Fitting an antibody to a MerR family regulator

The site on this MerR family transcriptional regulator, from Actinomycetes, poses a problem of mixed chemistry. Leucines and aromatic rings lie among charged and polar side chains, and a helix runs out into a tail of mostly small residues. An antibody has to cover the greasy parts while making up for the water it strips from the polar ones.

The target sequence is: MADSPNPADARLAIGEVAHLFGVTVGTVRSWERAGRISATRTPGGQRRFRRGDVEALLAQSAEASA

The starting antibody Fv is: VH: QVQLQQPGAELVKPGASVKLSCKASGYTSTKTNTNWVKQRPGQGLEWIGNIMRYLELVHYNEKFKNKATLTVDTSSSTAYMQLSSLTSDDSAVYYCANGDKGSYYWGQGTLVTVSA VL: DIVMTQAAPSVPVTPGESVSISCRSSKSEYYYYYKDLLYWFLQRPGQSPQLLIYRVSNRFSGVPDRFSGSGSGTAFTLRISRVEAEDVGVYYCLQASYKSSTFGAGTKLELK

The two are predicted to dock like this:
């Protein structure tokens, strides 16, 4: 349900990433620790994930890769 | 190029389980996903689920969530689907298909026949 | 779950004609990349399915340019110009989603 003026550069919270993949926050955290997905930090220390990177992996997991 | 090798046929009894294999004959990346598809004689294609080794992620069609279990053996480049509690409704051809780098390669399918 | 509808179960055609095959989804996936994961496959008699079109409109390698795809949202079309005898078979659309993927019921292309 979220649109962004520059959707690939939008930043997602870890809970939003977990929702997109249908997994737990803990699973997303383990992916990040293993280097399978990358996060930056807000000034408050919270993980943020680039929507473009997240959706590229999601597309790969759901279909033939491009 | 890359070929997916599936057994031609499996004959099984009602109530049993069967484990179908799908072996890639060439190099595949860890980001390859393997899809499984059911087709009954004269019927259309039904997507069962897929598995992606890179994220250790499996998705299932809700219809098959309690019927199919998808796994992959990374050492042999082989994906597996186990079908449990078989009934005559499970008699079908089961395809695997790998997605990789804009490609989508299908195996030749395994004919599963459930017969008393 | 998304339901994919191919309204025509069969389309008779004369070689050389152009035809269109429709596919409609019961709802649109909202996410940026995700809404573009619509695929077309051809299954010729006695064969495994083969990929024709990925992500709505991109022809897979080796697919003749008489095949084209279009659409957006919930309505998608595969167009085949100048149909040839080798094009006979069943055409399936597939929409991939983050939870599951769904095939349409198929549209059989038959020679008149």
């Amino acid at each position: 349900m979220a649109d962004s003026p520059n959707p690939a550069d939008a930043r997602l919270a870890i809970g939003e990433v977990a929702h997109l993949f249908g997994v737990t926050v803990g699973t997303v955290r383990s992916w990040e620790r293993a280097g399978r997905i990358s996060a930056t930090r807000t000034p408050g220390g919270q993980r943020r994930f680039r929507r473009g990177d997240v959706e590229a992996l999601l597309a790969q997991s759901a279909e033939a890769s491009a | 190029q890359v070929q997916l090798q599936q057994p031609g046929a499996e004959l099984v009894k009602p109530g049993a389980s069967v484990k179908l294999s799908c072996k890639a004959s060439g190099y595949t990346s860890t980001k390859t996903n393997t899809n499984w598809v059911k087709q009954r004689p004269g019927q259309g294609l039904e997507w069962i689920g897929n598995i992606m080794r890179y994220l250790e992620l499996v998705h299932y069609n809700e219809k098959f969530k309690n019927k199919a279990t998808l796994t992959v053996d990374t050492s042999s480049s082989t994906a597996y689907m186990q079908l449990s509690s078989l009934t005559s409704d499970d008699s079908a051809v089961y395809y695997c298909a790998n997605g990789d780098k804009g490609s989508y390669y299908w195996g030749q399918g395994t004919l599963v026949t459930v017969s008393a | 779950d998304i339901v994919m509808t191919q309204a025509a179960p069969s389309v008779p055609v004369t070689p050389g004609e152009s035809v269109s095959i429709s596919c409609r989804s019961s709802k649109s996936e909202y996410y940026y990349y995700y809404k573009d994961l619509l695929y077309w496959f051809l299954q010729r008699p006695g064969q495994s399915p083969q990929l024709l079109i990925y992500r709505v409109s991109n022809r897979f390698s080796g697919v003749p340019d008489r095949f084209s795809g279009s659409g957006s949202g919930t309505a998608f079309t595969l167009r085949i110009s100048r149909v040839e005898a080798e094009d006979v078979g069943v055409y399936y659309c597939l929409q991939a989603s983050y939870k599951s993927s769904t095939f349409g019921a198929g549209t059989k292309l038959e020679l008149k």

All structures and outcomes here are computed rather than measured, so read every effect on binding as a prediction. Residues are numbered sequentially along each chain, not by an antibody scheme. Each mutant is made from, and compared with, the best design so far, called the parent.

The first mutant pairs heavy-chain D100Y in CDR-H3 with light-chain Y33N in CDR-L1. The starting antibody has no reliable placement on the target, so neither old residue has assignable contacts. The pair is predicted to be neutral. Adding a ring to one loop and removing one from another leaves the placement unresolved, and the parent stays.

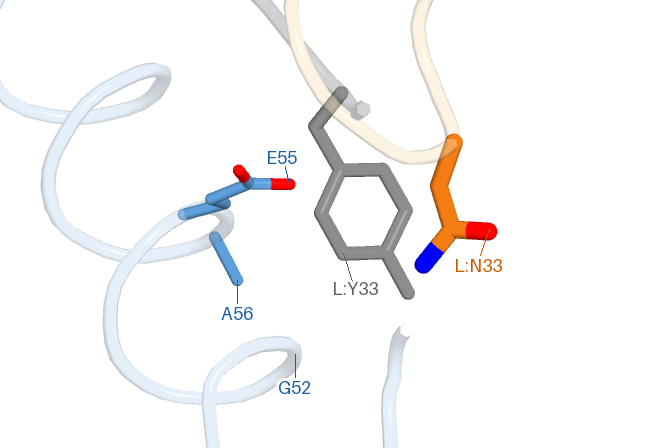
Light-chain Y33N near target Gly52, Glu55 and Ala56, with the old side chain gray, the new one orange and target residues blue. In every panel, a dashed line is a polar contact in that particular model; a bond that most other predictions lack is treated as absent in the text.

Light-chain Y32V swaps another CDR-L1 tyrosine, also without known partners, for a small branched side chain. It scores level with the parent, still finds no definite position, and is dropped.

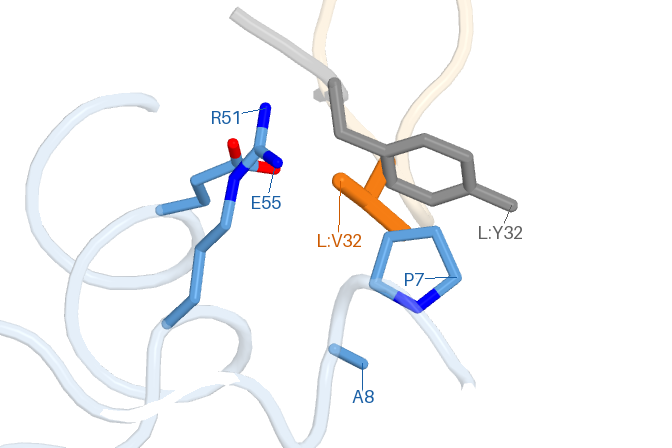
Light-chain Y32V with target Pro7, Ala8, Arg51 and Glu55.

Heavy-chain H59T in CDR-H2 and light-chain R55V in CDR-L2 shrink two residues whose contacts are likewise unknown. By the model, this mutant is about as likely to bind as the parent. Shedding bulk and a positive charge here does not settle the complex, and neither edit is kept.

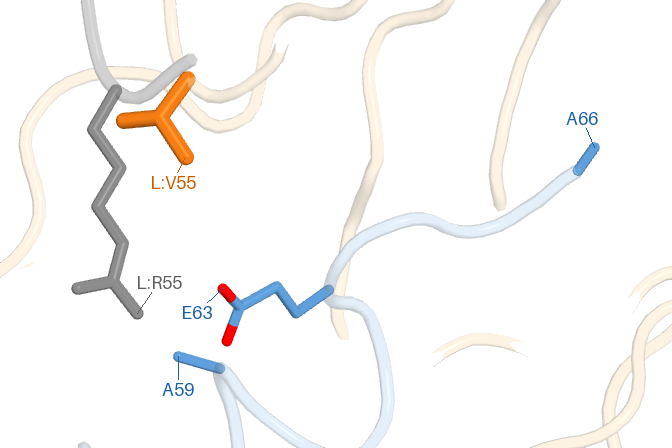
Light-chain R55V with target Ala59, Glu63 and Ala66.

Next come heavy-chain M52F in CDR-H2 and G99S in CDR-H3, again replacing residues with no defined partners. The mutant ranks far higher and becomes the parent. The antibody now has a clear pose, with heavy-chain Phe52 against target Leu57, Gln60 and Ser61, and heavy-chain Ser99 against target Glu63. A rigid ring may seat on the helix better than flexible methionine, and serine may steady its loop, but the two contributions cannot be separated.

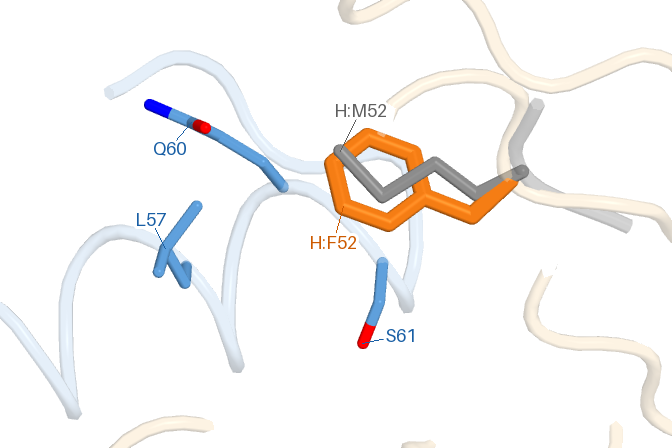
Heavy-chain M52F with target Leu57, Gln60 and Ser61.

Light-chain A96S adds a hydroxyl to a CDR-L3 alanine that grazes target Ala62 and Glu63. The predicted effect is neutral, so alanine stays. Serine only brushes target Ala62, apparently finding no use for its hydroxyl.

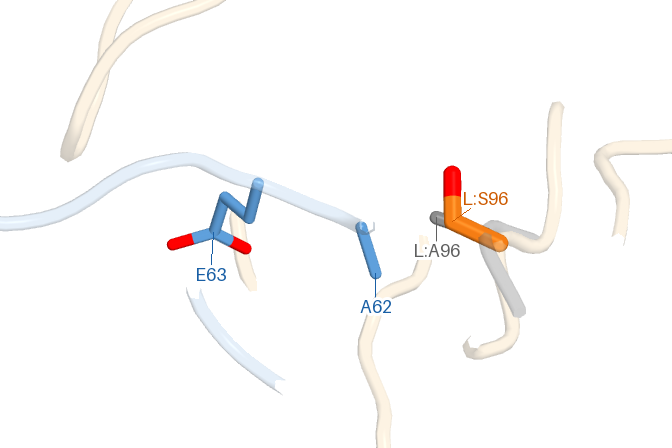
Light-chain A96S with target Ala62 and Glu63.

Light-chain L37V shortens a CDR-L1 residue that rests on target Ala64. The edit is computed to be favorable and is carried forward. Valine keeps that contact, while hydrogen bonds appear from heavy-chain Ser99 to target Glu63 and from light-chain Tyr31 to the backbone of target Leu20. Some heavy-chain contacts with target Ser61 and Arg36 are lost. The smaller side chain may let the target settle more comfortably between the chains.

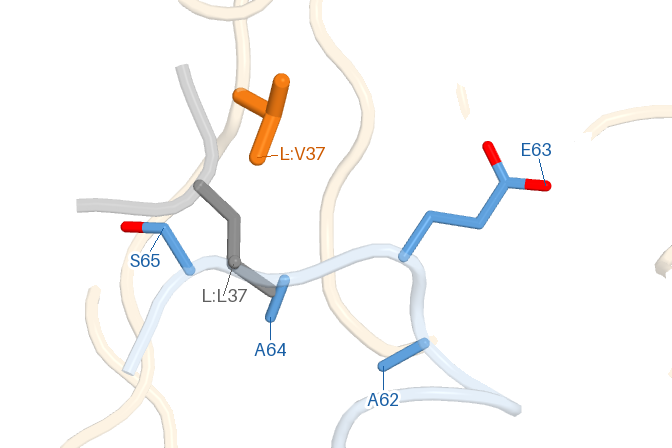
Light-chain L37V with target Ala62, Glu63, Ala64 and Ser65.

Heavy-chain Y54E replaces a CDR-H2 tyrosine that lies against target Arg36 and Leu57 and hydrogen bonds to the arginine's backbone. The mutant scores below the parent and is set aside. Glutamate bonds to target Arg36 through its own backbone but loses the packing. Heavy-chain Glu56 gains a salt bridge to that arginine, which suggests that charge pairing does not repay the loss of the ring.

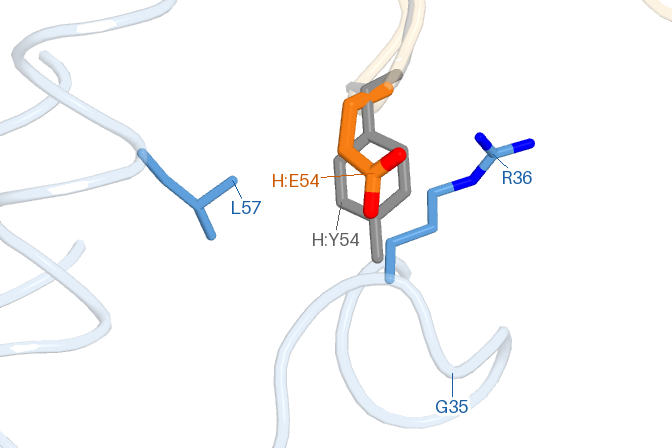
Heavy-chain Y54E with target Gly35, Arg36 and Leu57.

Heavy-chain N33Y comes with light-chain K35M. The CDR-H1 asparagine hydrogen bonds to target Glu63 and the backbone of target Gln60, while the CDR-L1 lysine pairs backbone to backbone with target Ser65. Together the edits are predicted to be strongly deleterious, and both are discarded. The pose shifts: tyrosine reaches target Ser61, Ala64 and Ser65, methionine has no lasting contact, and heavy-chain Ser99 loses its bond to target Glu63. The ring may be too large for this polar network, though either edit could be responsible.

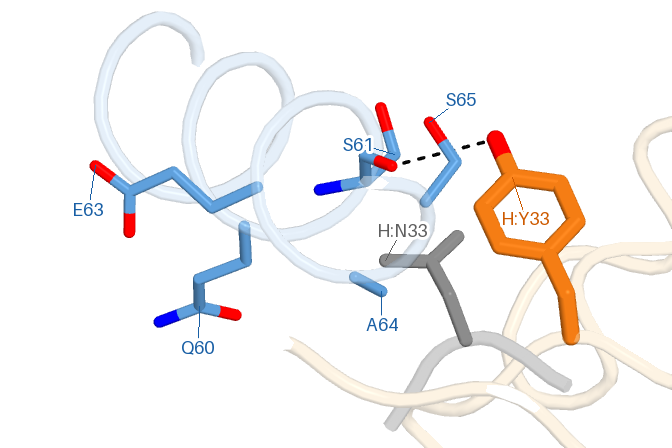
Heavy-chain N33Y with target Gln60, Ser61, Glu63, Ala64 and Ser65.

Heavy-chain F52Y puts a hydroxyl on the ring that covers target Leu57, Gln60 and Ser61. It ranks lower, and phenylalanine stays. Tyrosine gains a hydrogen bond to target Gln60 but leaves target Leu57, and light-chain Tyr31 loses its bond to target Leu20. Accommodating the polar tip probably pulls the ring from its nonpolar contact.

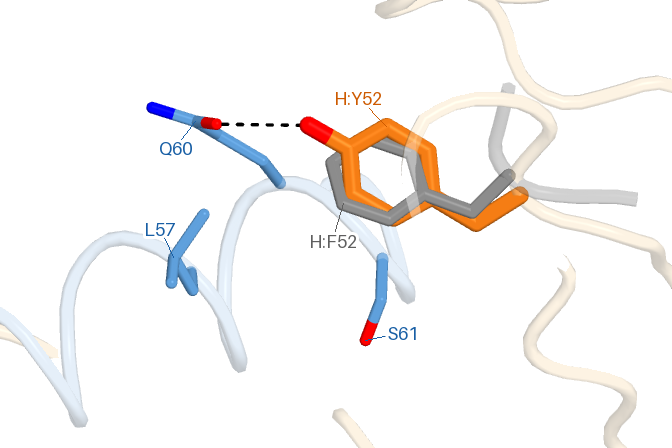
Heavy-chain F52Y with target Leu57, Gln60 and Ser61.

Heavy-chain N33R and light-chain K35G revisit the asparagine bonded to target Gln60 and Glu63 and the lysine bonded to target Ser65. By the model, this mutant is far less likely to bind, and the parent stands. In a shifted pose, arginine bonds to the backbone of target Leu57, Leu58 and Ala59, glycine holds nothing steadily, and heavy-chain Phe52 comes off target Gln60 and Ser61. The long arginine or the flexible glycine could each upset the fit.

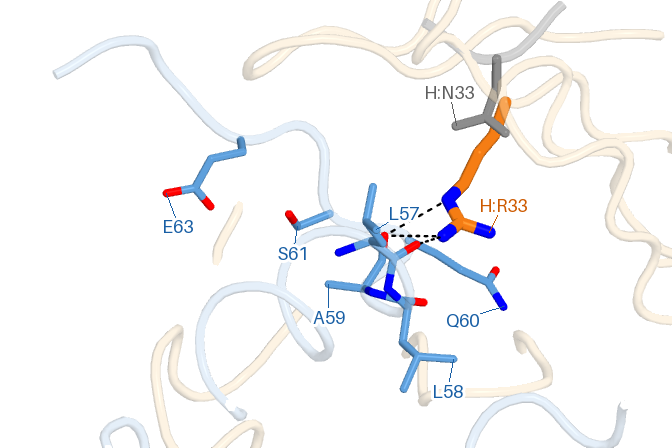
Heavy-chain N33R with target Leu57 through Ser61 and Glu63.

Heavy-chain H59F changes a histidine that only skims target Ser61. The edit is computed to be unfavorable and is not kept. Phenylalanine skims the same residue, while light-chain Tyr31 and Tyr34 lose hydrogen bonds to the target backbone. The local contacts do not explain why.

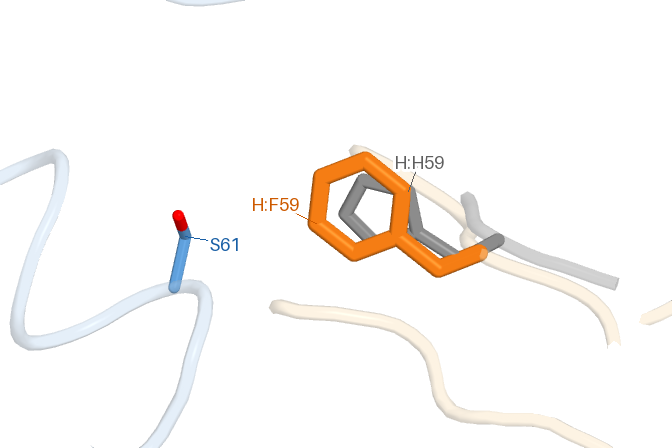
Heavy-chain H59F with target Ser61.

Heavy-chain L57K is paired with light-chain K35S. The CDR-H2 leucine lightly touches target Phe21, Val23 and Ser61, and the lysine has its backbone bond to target Ser65. The mutant scores far below the parent and is dropped. Heavy-chain Lys57 lies on target Phe21 and Val23 and bonds to the former's backbone, but light-chain Ser35 has no stable partner and light-chain Val37 leaves target Ala64. A charge beside a greasy patch may be costly, as may a looser hold on the tail.

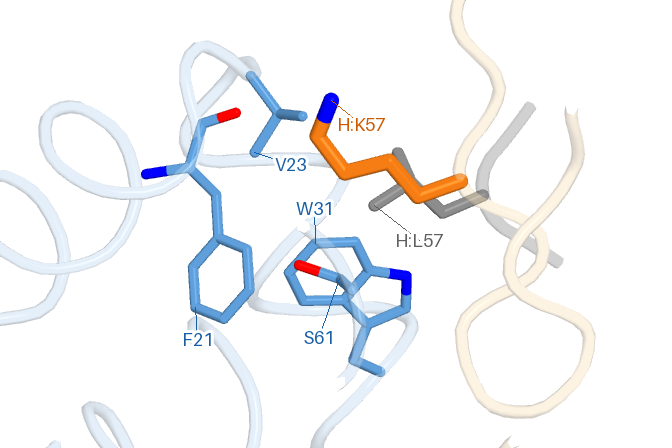
Heavy-chain L57K with target Phe21, Val23, Trp31 and Ser61.

Heavy-chain L55F and L57D alter two CDR-H2 leucines. The first sits against target Phe21 and Trp31, its backbone bonded to the tryptophan, and the second borders target Phe21, Val23 and Ser61. The pair is predicted to be strongly deleterious and is rejected. No dependable pose remains. Crowding by the ring and an acid near nonpolar residues are both plausible causes.

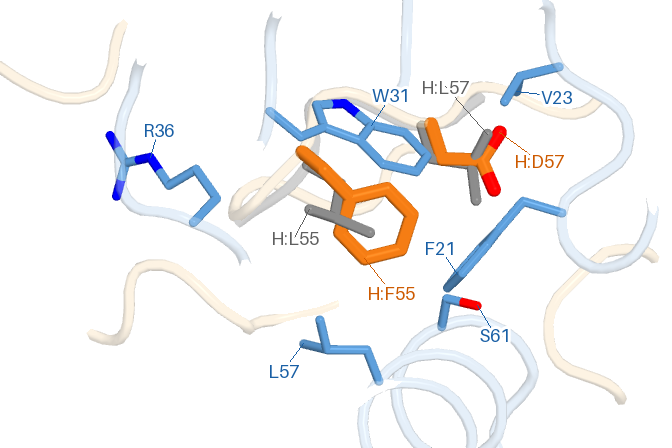
Heavy-chain L55F and L57D laid onto the parent's pose, with target Phe21, Val23, Trp31, Arg36, Leu57 and Ser61.

Light-chain S97F enlarges a CDR-L3 serine in glancing contact with target Ala62. It ranks about even with the parent, which is retained. The pose moves and CDR-L1 trades some contacts for others, but the ring finds no consistent partner, so its extra surface seems to go unused.

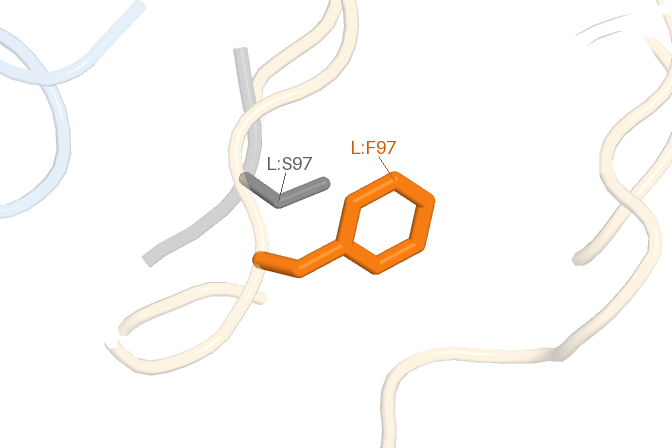
Light-chain S97F, with no target residue near enough to draw.

Light-chain Y34L replaces a CDR-L1 tyrosine that touches target Glu55, Ala59, Ala64 and Ala66 and bonds to the glutamate's backbone. The mutant scores above the parent and takes its place. Leucine nestles against target Leu58, Ala59, Ala64 and Ser65. New hydrogen bonds join light-chain Tyr32 to target Glu55 and heavy-chain Lys31 to target Gln60. Leucine's shape probably suits the largely aliphatic surface where helix meets tail.

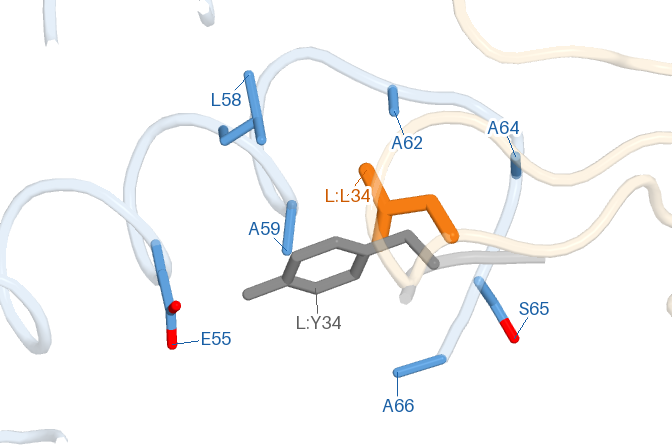
Light-chain Y34L with target Glu55, Leu58, Ala59, Ala64, Ser65 and Ala66.

Light-chain V37L and S97L put leucines in place of the valine resting on target Ala64 and the serine that now grazes it. The combination is computed to be unfavorable and is left behind. Both leucines make only faint contact near target Ala62, although light-chain Tyr98 gains a hold on target Phe21. The result fits the earlier preference for valine, but the second edit may contribute.

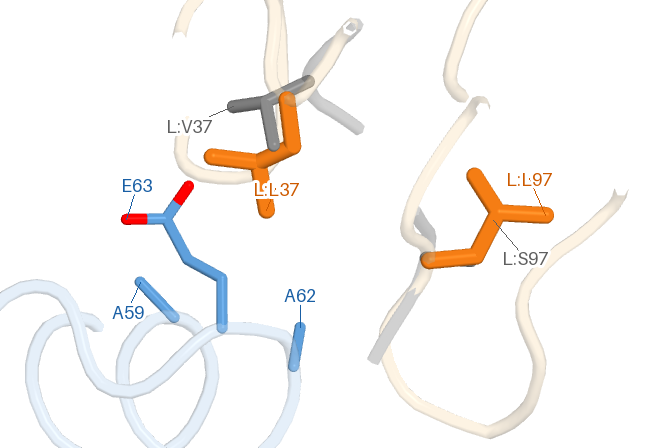
Light-chain V37L and S97L, with the parent laid onto the new pose beside target Ala59, Ala62 and Glu63.

Heavy-chain F52V removes the ring that, in this parent, lies on target Gln60 and Ser61. The mutant ranks far lower, so the ring remains. Valine touches both residues, but hydrogen bonds are lost or rearranged at heavy-chain Lys31 and Tyr54 and light-chain Tyr32. Phenylalanine's bulk may set the spacing that these bonds need.

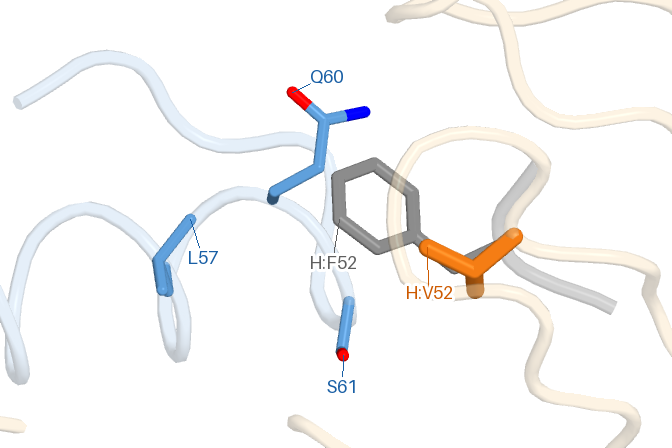
Heavy-chain F52V with target Leu57, Gln60 and Ser61.

Heavy-chain L55W and light-chain L34I change, respectively, the leucine on target Phe21 and Trp31 and the leucine on target Leu58, Ala59, Ala64 and Ser65. The model finds this mutant much less likely to bind, and neither edit is kept. The antibody can no longer be placed with confidence. Tryptophan may be too big, or isoleucine's branch awkwardly positioned, and the pair cannot tell us which.

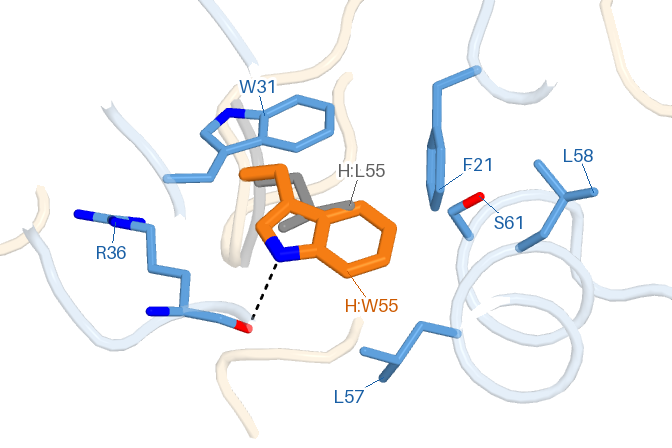
Heavy-chain L55W with target Phe21, Trp31, Arg36, Leu57, Leu58 and Ser61.

The best design overall carries heavy-chain M52F and G99S with light-chain L37V and Y34L. It ranks far higher than the start and has a confidently predicted interface.

Its sequence is: VH: QVQLQQPGAELVKPGASVKLSCKASGYTSTKTNTNWVKQRPGQGLEWIGNIFRYLELVHYNEKFKNKATLTVDTSSSTAYMQLSSLTSDDSAVYYCANSDKGSYYWGQGTLVTVSA VL: DIVMTQAAPSVPVTPGESVSISCRSSKSEYYYYLKDVLYWFLQRPGQSPQLLIYRVSNRFSGVPDRFSGSGSGTAFTLRISRVEAEDVGVYYCLQASYKSSTFGAGTKLELK

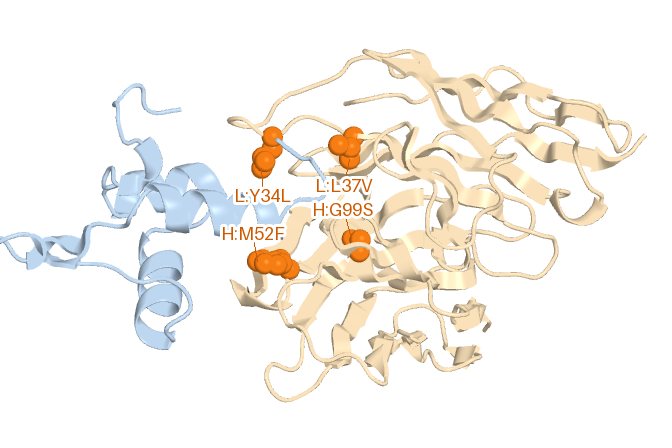
The final complex, with the target pale blue, the antibody pale orange and the side chains that differ from the start as orange spheres.

Against this target, the predictions favor well-sized nonpolar side chains surrounded by hydrogen bonds. On the heavy chain, that means Phe52 over target Gln60 and Ser61, aromatic Tyr54 against target Arg36 and Leu57, and leucines at 55 and 57 by the target's Phe21 and Trp31 patch. On the light chain, aliphatic Leu34 and compact Val37 meet target Ala64, while Tyr31 and Tyr32 cover target Leu20. Neutral donors, heavy-chain Asn33 and Ser99 and light-chain Tyr39, satisfy target Glu63, and the backbone of light-chain Lys35 holds target Ser65.

The predictions argue against shrinking heavy-chain Phe52 or giving it a hydroxyl, and against glutamate at heavy-chain 54 or phenylalanine at heavy-chain 59. They also disfavor bulk at heavy-chain 33 and 55, charge at heavy-chain 57 and replacement of light-chain Lys35, though that evidence comes only from paired edits. In these models, a new hydrogen bond or salt bridge is a poor trade when it costs the packing that holds the rest in place.